# Antibody Fv variants against a bacterial putative Se/S carrier protein-like domain-containing protein

Target sequence: MPKNSVFLLFHTIHDVLRAEKIMKERSAAYELVPVPRNLSSDCGMAIRLDDDPKDIGHYLSGIQIAGRFSFDGANYKRLDP

Starting Fv, numbered sequentially along each chain: VH: QVQLVQSGAEVKKPGSSVKVSCKASGYTFDDGLISWVRQAPGQGLEWMGRIVPIVDTANYAQKFQGRVTITADKSTSTAYMELSSLRSEDTAVYYCAREEKYDGGFFVIFYWGQGTTVTVSS VL: QSVLTQPPSASGTPGQRVTISCSGSSSNIGADGVNWYQQLPGTAPKLLIYDNNKRPRGVPDRFSGSKSGTSASLAISGLQSEDEADYYCAAKDLLLGSDVFGGGIKLTVL

Structure prediction before any mutation:
Amino acid sequence: MPKNSVFLLFHTIHDVLRAEKIMKERSAAYELVPVPRNLSSDCGMAIRLDDDPKDIGHYLSGIQIAGRFSFDGANYKRLDP
Amino acid sequence: QVQLVQSGAEVKKPGSSVKVSCKASGYTFDDGLISWVRQAPGQGLEWMGRIVPIVDTANYAQKFQGRVTITADKSTSTAYMELSSLRSEDTAVYYCAREEKYDGGFFVIFYWGQGTTVTVSS
Amino acid sequence: QSVLTQPPSASGTPGQRVTISCSGSSSNIGADGVNWYQQLPGTAPKLLIYDNNKRPRGVPDRFSGSKSGTSASLAISGLQSEDEADYYCAAKDLLLGSDVFGGGIKLTVL
Repeated sequence: MPKNSVFLLFHTIHDVLRAEKIMKERSAAYELVPVPRNLSSDCGMAIRLDDDPKDIGHYLSGIQIAGRFSFDGANYKRLDP
Repeated sequence: QVQLVQSGAEVKKPGSSVKVSCKASGYTFDDGLISWVRQAPGQGLEWMGRIVPIVDTANYAQKFQGRVTITADKSTSTAYMELSSLRSEDTAVYYCAREEKYDGGFFVIFYWGQGTTVTVSS
Repeated sequence: QSVLTQPPSASGTPGQRVTISCSGSSSNIGADGVNWYQQLPGTAPKLLIYDNNKRPRGVPDRFSGSKSGTSASLAISGLQSEDEADYYCAAKDLLLGSDVFGGGIKLTVL
């Protein structure tokens, strides 16, 4: 069954590296993907999630997220940081 | 000039594994992504996965999850794709391909290796 | 089967304009840029069009691309015998998290 994708966008590739390390340490399910064409970021890479973990801002508290978006198969909705 | 040179053809038995190499030259290895795409005889292109060499992280198409491992060695500018538990249906040409940046941060598969024929005899 | 749908074949005569179609969904063509690849017999694919309608350096301007909704088209004007090849559309699918290809279309130049 298709589910929403959540995309986390970052300002730099170094922020992506830090976020990925945190996700691995927490055994979170994620994928590192190129930024979707309809979104933008300075670094060109995003983290895709199948579901949105509770308190994502808490997970990544030391990292500025450039944007967080939910995609439902047709439309994006910007989510709170 | 960007160039991707792959290892030579392989003949494998069912149940074994194959590891294909892809040596890149003519560009900064860390700046691009490497995708792997296969093509069975007479069939279309099938995306298998990609690696982001700067962070050494790969993701895979769901069909191959659990059987494919994509890695990169920055010191030799070489990417690898290993496919395990081979079956006759895995007989194909396997391509590595470099994704290039465009328009300030998006990627497209741009340069392709010459392909590596893997034959799985039943 | 392929996630993106293409007719299996098309044909034209030299000098003609032909259009090659590709159909997807809102999660792929509708949400991301479409790329086109040419594969000559016995060779690796070659990028023809990226991000719907952009041509890489060295691709003649008789190749053009367009996208409308969840469908894309590759047009070839001034068809030449060397254009006989397989043509694939491709896009990222944002729900699958993967790249997806059309099944390919064999263009024959008569």

All structures and effects below were computed, and none was confirmed by experiment.

## VH valine 55 to alanine

VH Val55, which lay against target Leu17 and Leu32, was changed to alanine. Predicted binding was greatly improved, and this mutant became the current lead. Alanine only grazed target Leu17, Glu20 and Leu32, while VH Phe106 gained contact with target Val35. The smaller side chain may have let the Fv settle more comfortably.

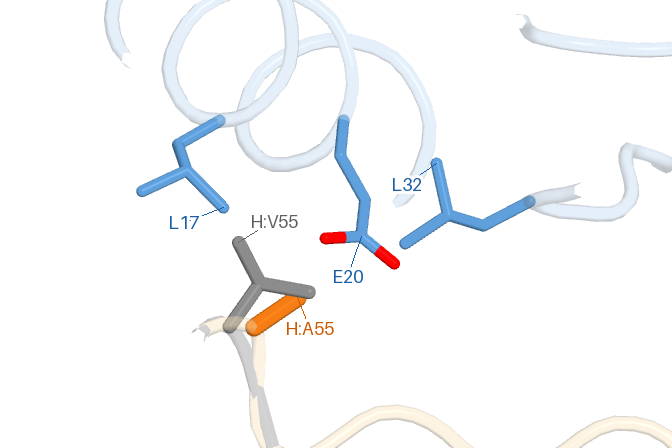
VH valine 55 (gray) to alanine (orange), with target Leu17, Glu20 and Leu32 (blue). Here and below, any dashes link polar atoms that lie close in one sampled model; a bond that most other predictions lack is treated as absent in the text.

## VH isoleucine 54 to valine

Valine replaced VH Ile54, a CDR-H2 contact with target Ile13. Predicted binding was essentially unchanged, and the current lead was retained. Valine still reached that helical residue, suggesting that the extra methyl group was dispensable.

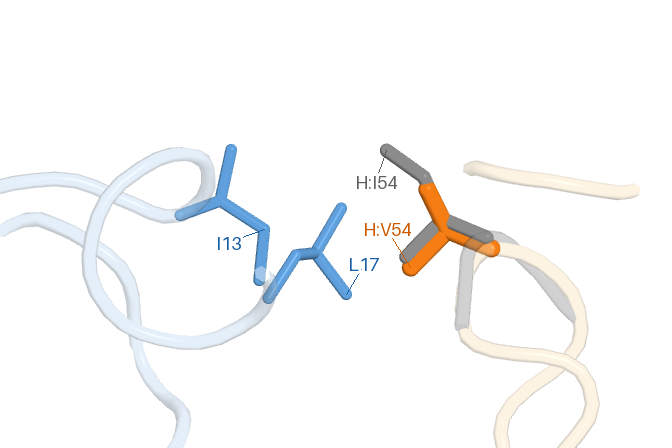
VH isoleucine 54 to valine, with target Ile13 and Leu17.

## VH arginine 50 to tryptophan and VL serine 27 to histidine

VH Arg50 rested on target Pro34, while VL Ser27 touched target Phe71 and shared a backbone hydrogen bond with Gly73. With both mutated, computed binding went down sharply. The new rings retained local packing, but that hydrogen bond disappeared, along with another to target Asn38 and the contacts of VH Tyr102 and Asp103 with target Arg37. Added bulk at either site may have displaced the Fv.

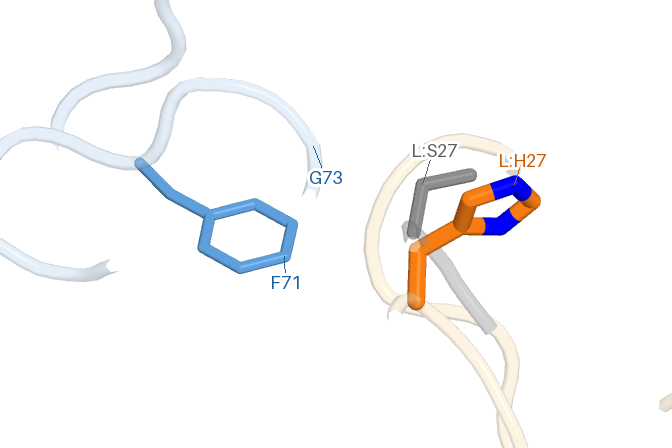
VL serine 27 to histidine, with target Phe71 and Gly73.

## VH aspartate 103 to glutamine and VH phenylalanine 107 to glutamine

In CDR-H3, Asp103 formed a salt bridge with target Arg37, and Phe107 covered target Pro34, Gly44 and Met45. The double glutamine mutant was a poorer predicted binder. VH Gln103 made no stable contact; VH Gln107 kept target Pro34 and hydrogen-bonded to the Gly44 backbone, but lost Met45. The missing charge, the missing ring or both could have been responsible.

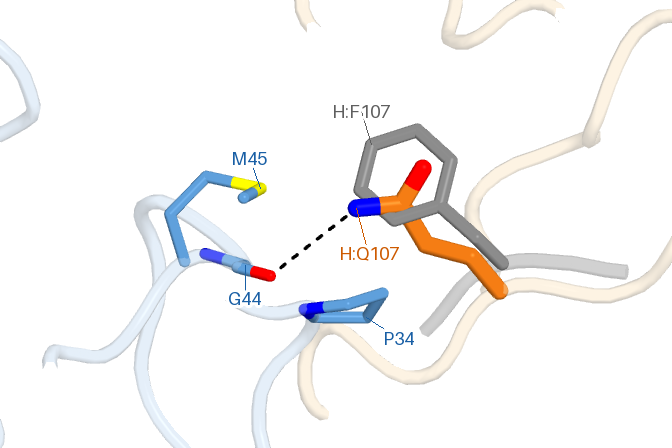
VH phenylalanine 107 to glutamine, with target Pro34, Gly44 and Met45.

## VH isoleucine 54 to asparagine

VH Ile54, the partner of target Ile13, was exchanged for asparagine. This mutant substantially underperformed the current lead in silico. Asparagine left target Ile13 and merely brushed Leu17. Since valine had been tolerated, the site appeared to need a nonpolar side chain, an amide being costly to bury against hydrocarbon.

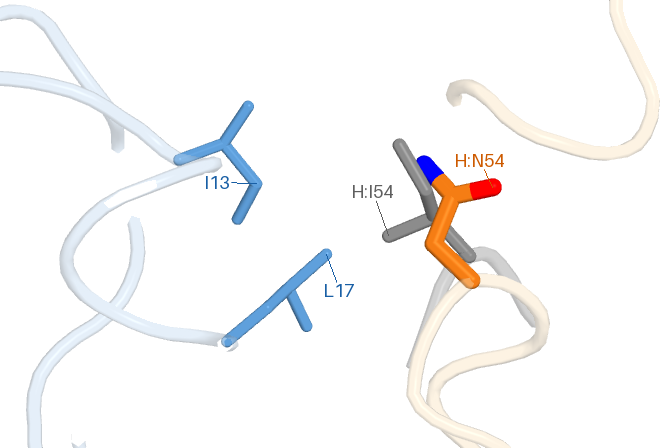
VH isoleucine 54 to asparagine, with target Ile13 and Leu17.

## VH phenylalanine 106 to tyrosine and VH valine 108 to leucine

VH Phe106 lay along target Val35, Pro36, Arg37 and Leu39, whereas VH Val108 had no persistent contact. Together the mutations were expected to enhance affinity, and both entered the current lead. Tyrosine preserved the packing, added target Ser40 and hydrogen-bonded to the backbone of Arg37 and Leu39; VH Leu108 remained unengaged. The new hydroxyl offered a plausible explanation, although neither mutation was tested alone.

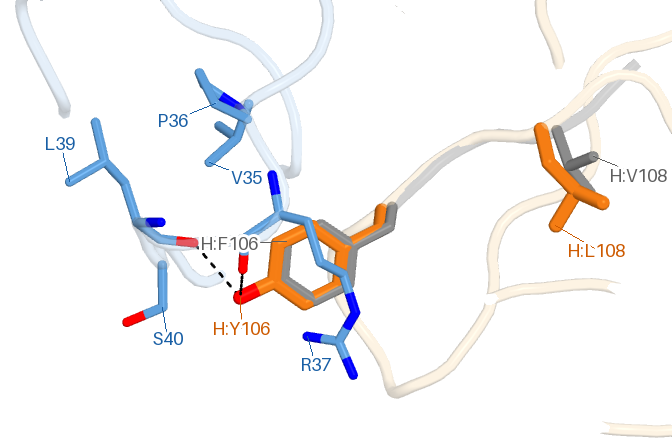
VH phenylalanine 106 to tyrosine and valine 108 to leucine, with target Val35, Pro36, Arg37, Leu39 and Ser40.

## VL aspartate 51 to tryptophan

Tryptophan replaced VL Asp51, which contacted target Arg37 through packing and a salt bridge. Predicted binding was severely reduced. The mutant could not be placed reliably on the target, so its contacts were uninformative. Exchanging a complementary charge for a bulky ring was a likely cause.

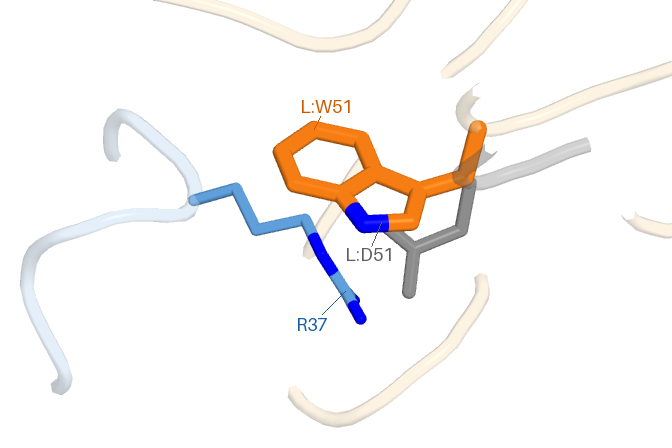
VL aspartate 51 to tryptophan, with target Arg37.

## VH alanine 55 to valine and VH lysine 101 to proline

Both residues made only glancing contacts, VH Ala55 with target Leu17, Glu20 and Leu32, and VH Lys101 with target Asp42, Cys43 and Gly44. The mutant was a much poorer predicted binder. Valine again pressed on target Leu17, proline found no steady partner, and VH Tyr106 lost its packing against target Leu39. The decline agreed with the earlier preference for alanine, though proline may also have distorted CDR-H3.

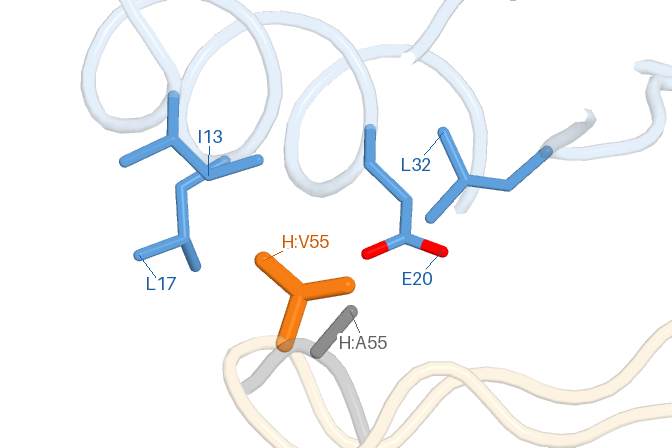
VH alanine 55 to valine, with target Ile13, Leu17, Glu20 and Leu32.

## VL leucine 94 to phenylalanine and VL leucine 95 to arginine

VL Leu94 met target Pro36, Phe71 and Tyr76, and its backbone bonded to target Ser5; VL Leu95 touched target Phe71 and Gly73. Computed binding held about level, and neither mutation was kept. Phenylalanine sat against target Phe7, Pro36 and Phe71, and arginine hydrogen-bonded to the target Asp72 backbone. These gains may have offset losses that included hydrogen bonds to target Ser5 and the Arg37 backbone.

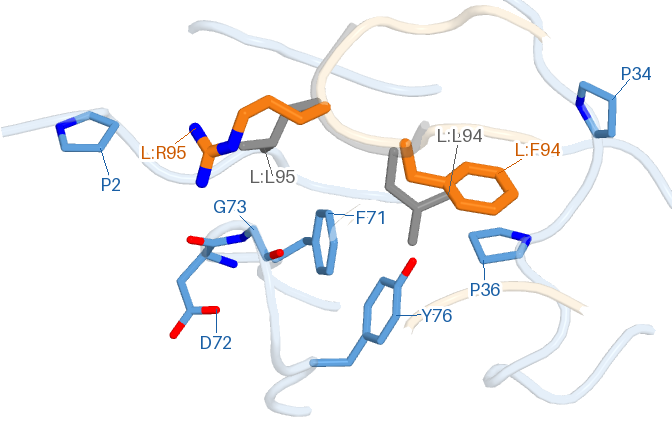
VL leucine 94 to phenylalanine and leucine 95 to arginine, with target residues including Pro36, Phe71, Asp72 and Tyr76.

## VL serine 26 to isoleucine and VL aspartate 32 to tyrosine

VL Ser26 and Asp32 hydrogen-bonded to the target backbone at Gly73 and Arg37, respectively, and the serine also touched target Ala74. Replacing them was expected to reduce affinity considerably. Isoleucine contacted target Phe71 and Ala74, while tyrosine met target Pro36 and bonded to the Pro34 backbone. Both original bonds were lost, as was that between VL Ser27 and target Gly73, suggesting that the larger residues had shifted CDR-L1.

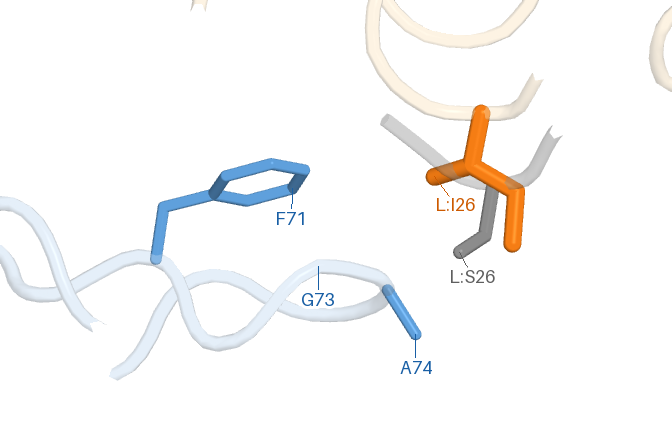
VL serine 26 to isoleucine, with target Phe71, Gly73 and Ala74.

## VH phenylalanine 107 to asparagine

VH Phe107, spanning target Pro34, Gly44 and Met45, was changed to asparagine alone. Computed binding went down steeply. Asparagine held no lasting contact, and neighbouring VH Tyr106 lost target Val35, Pro36 and its bond to the Arg37 backbone. Consistent with the earlier glutamine mutant, the ring probably filled a nonpolar patch that amides served poorly.

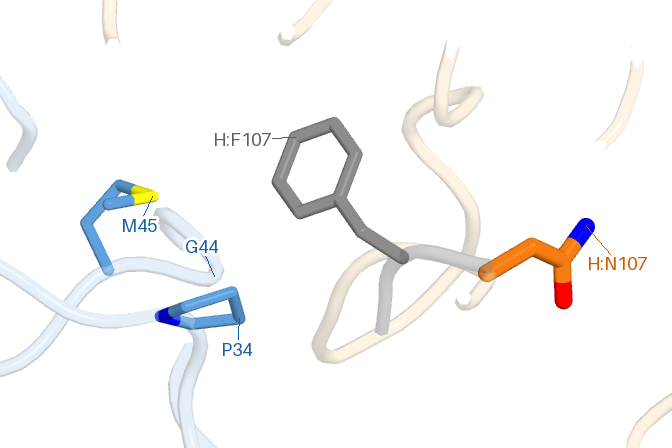
VH phenylalanine 107 to asparagine, with target Pro34, Gly44 and Met45.

## VH tyrosine 102 to aspartate

Aspartate replaced VH Tyr102, which by then only skimmed target Arg37. The mutant outperformed the current lead in silico and took its place. Aspartate formed a salt bridge with that arginine, and the like-charge approach of VL Lys54 to it disappeared. Better charge complementarity apparently outweighed the lost packing of VH Tyr106 against target Leu39.

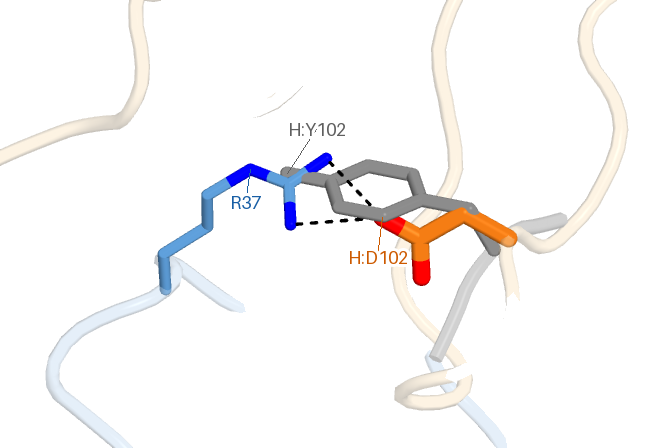
VH tyrosine 102 to aspartate, with target Arg37.

## VH tyrosine 106 to valine

VH Tyr106, which covered target Val35, Pro36 and Arg37 and bonded to the Arg37 and Leu39 backbone, was mutated to valine. Predicted binding was reduced. Valine retained only the packing against target Arg37, presumably because it lacked both the reach of the ring and its hydroxyl.

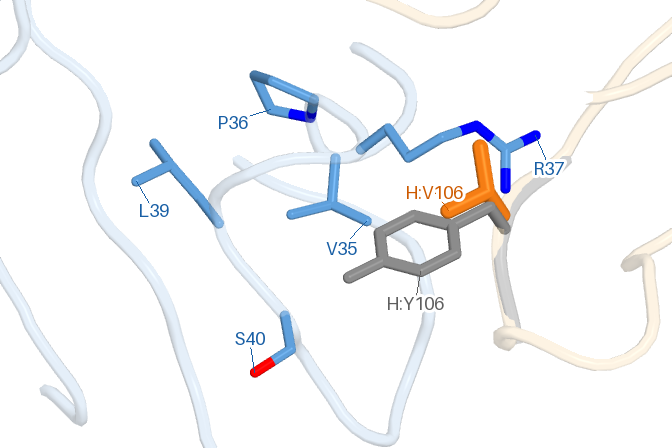
VH tyrosine 106 to valine, with target Val35, Pro36, Arg37, Leu39 and Ser40.

## VH threonine 57 to arginine

VH Thr57 hydrogen-bonded to target Glu20 and touched Leu32. With arginine there, predicted binding was about the same, so threonine stayed. Arginine kept target Leu32 but traded Glu20 for packing and hydrogen bonds with Tyr30, seemingly an even exchange.

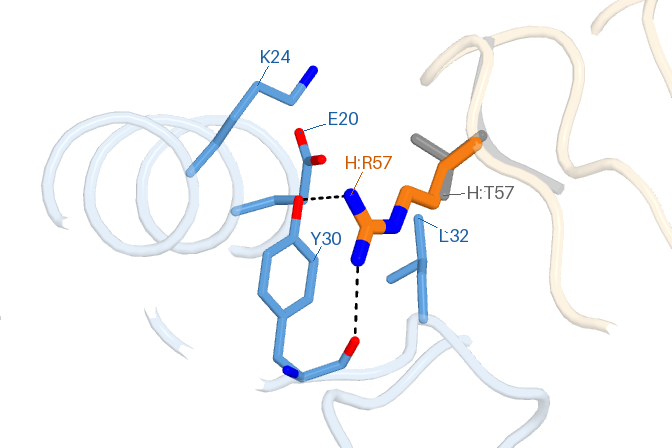
VH threonine 57 to arginine, with target Glu20, Lys24, Tyr30 and Leu32.

## VL leucine 96 to valine

VL Leu96, which had no consistent target contact, was shortened to valine. Computed binding scarcely moved, and the current lead stood. Valine made only marginal contact with target Lys3, Glu31 and Arg48, suggesting a peripheral position.

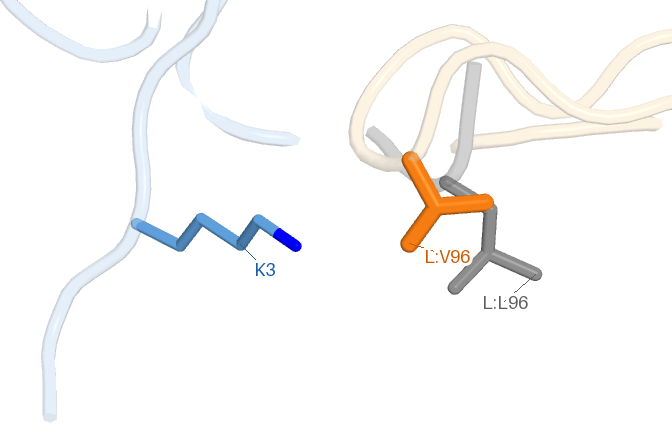
VL leucine 96 to valine, with target Lys3.

## The resulting Fv and the target's preferences

The best design combined four VH mutations: valine 55 to alanine, tyrosine 102 to aspartate, phenylalanine 106 to tyrosine and valine 108 to leucine. It was a far better predicted binder than the starting Fv, and its interface was modelled with confidence.

Final sequence: VH: QVQLVQSGAEVKKPGSSVKVSCKASGYTFDDGLISWVRQAPGQGLEWMGRIVPIADTANYAQKFQGRVTITADKSTSTAYMELSSLRSEDTAVYYCAREEKDDGGYFLIFYWGQGTTVTVSS VL: QSVLTQPPSASGTPGQRVTISCSGSSSNIGADGVNWYQQLPGTAPKLLIYDNNKRPRGVPDRFSGSKSGTSASLAISGLQSEDEADYYCAAKDLLLGSDVFGGGIKLTVL

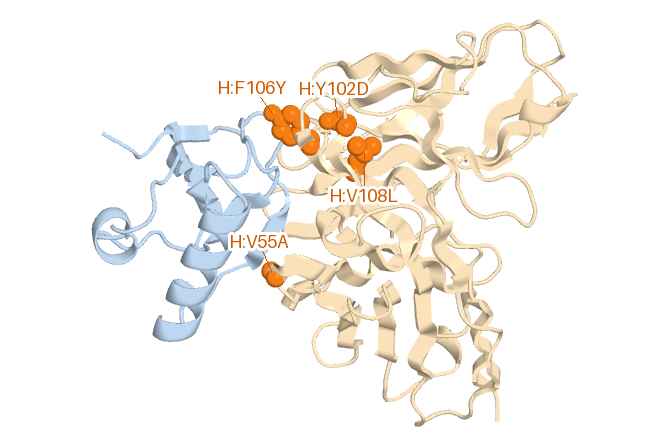
The final complex, with the target pale blue, the Fv pale orange and side chains differing from the start as orange spheres.

The predictions favored an aromatic pair in CDR-H3: phenylalanine at VH 107 over target Pro34, Gly44 and Met45, and tyrosine at VH 106 bonding to the backbone around target Arg37. That arginine was best met by aspartates at VH 102 and VL 51. Beside target Ile13 and Leu17, the preference was for an aliphatic residue at VH 54 and a small one at VH 55. CDR-L1 and the leucines at VL 94 and 95 covered the region around target Phe71, although those leucines, VL 96 and VH 57 tolerated the replacements tried.

The predictions disfavored amides at VH 54 or 107, valine at VH 55 or 106, and tryptophan at VL 51. On the evidence of paired mutations only, they also argued against added bulk at VH 50 and at the small polar residues VL 26, 27 and 32.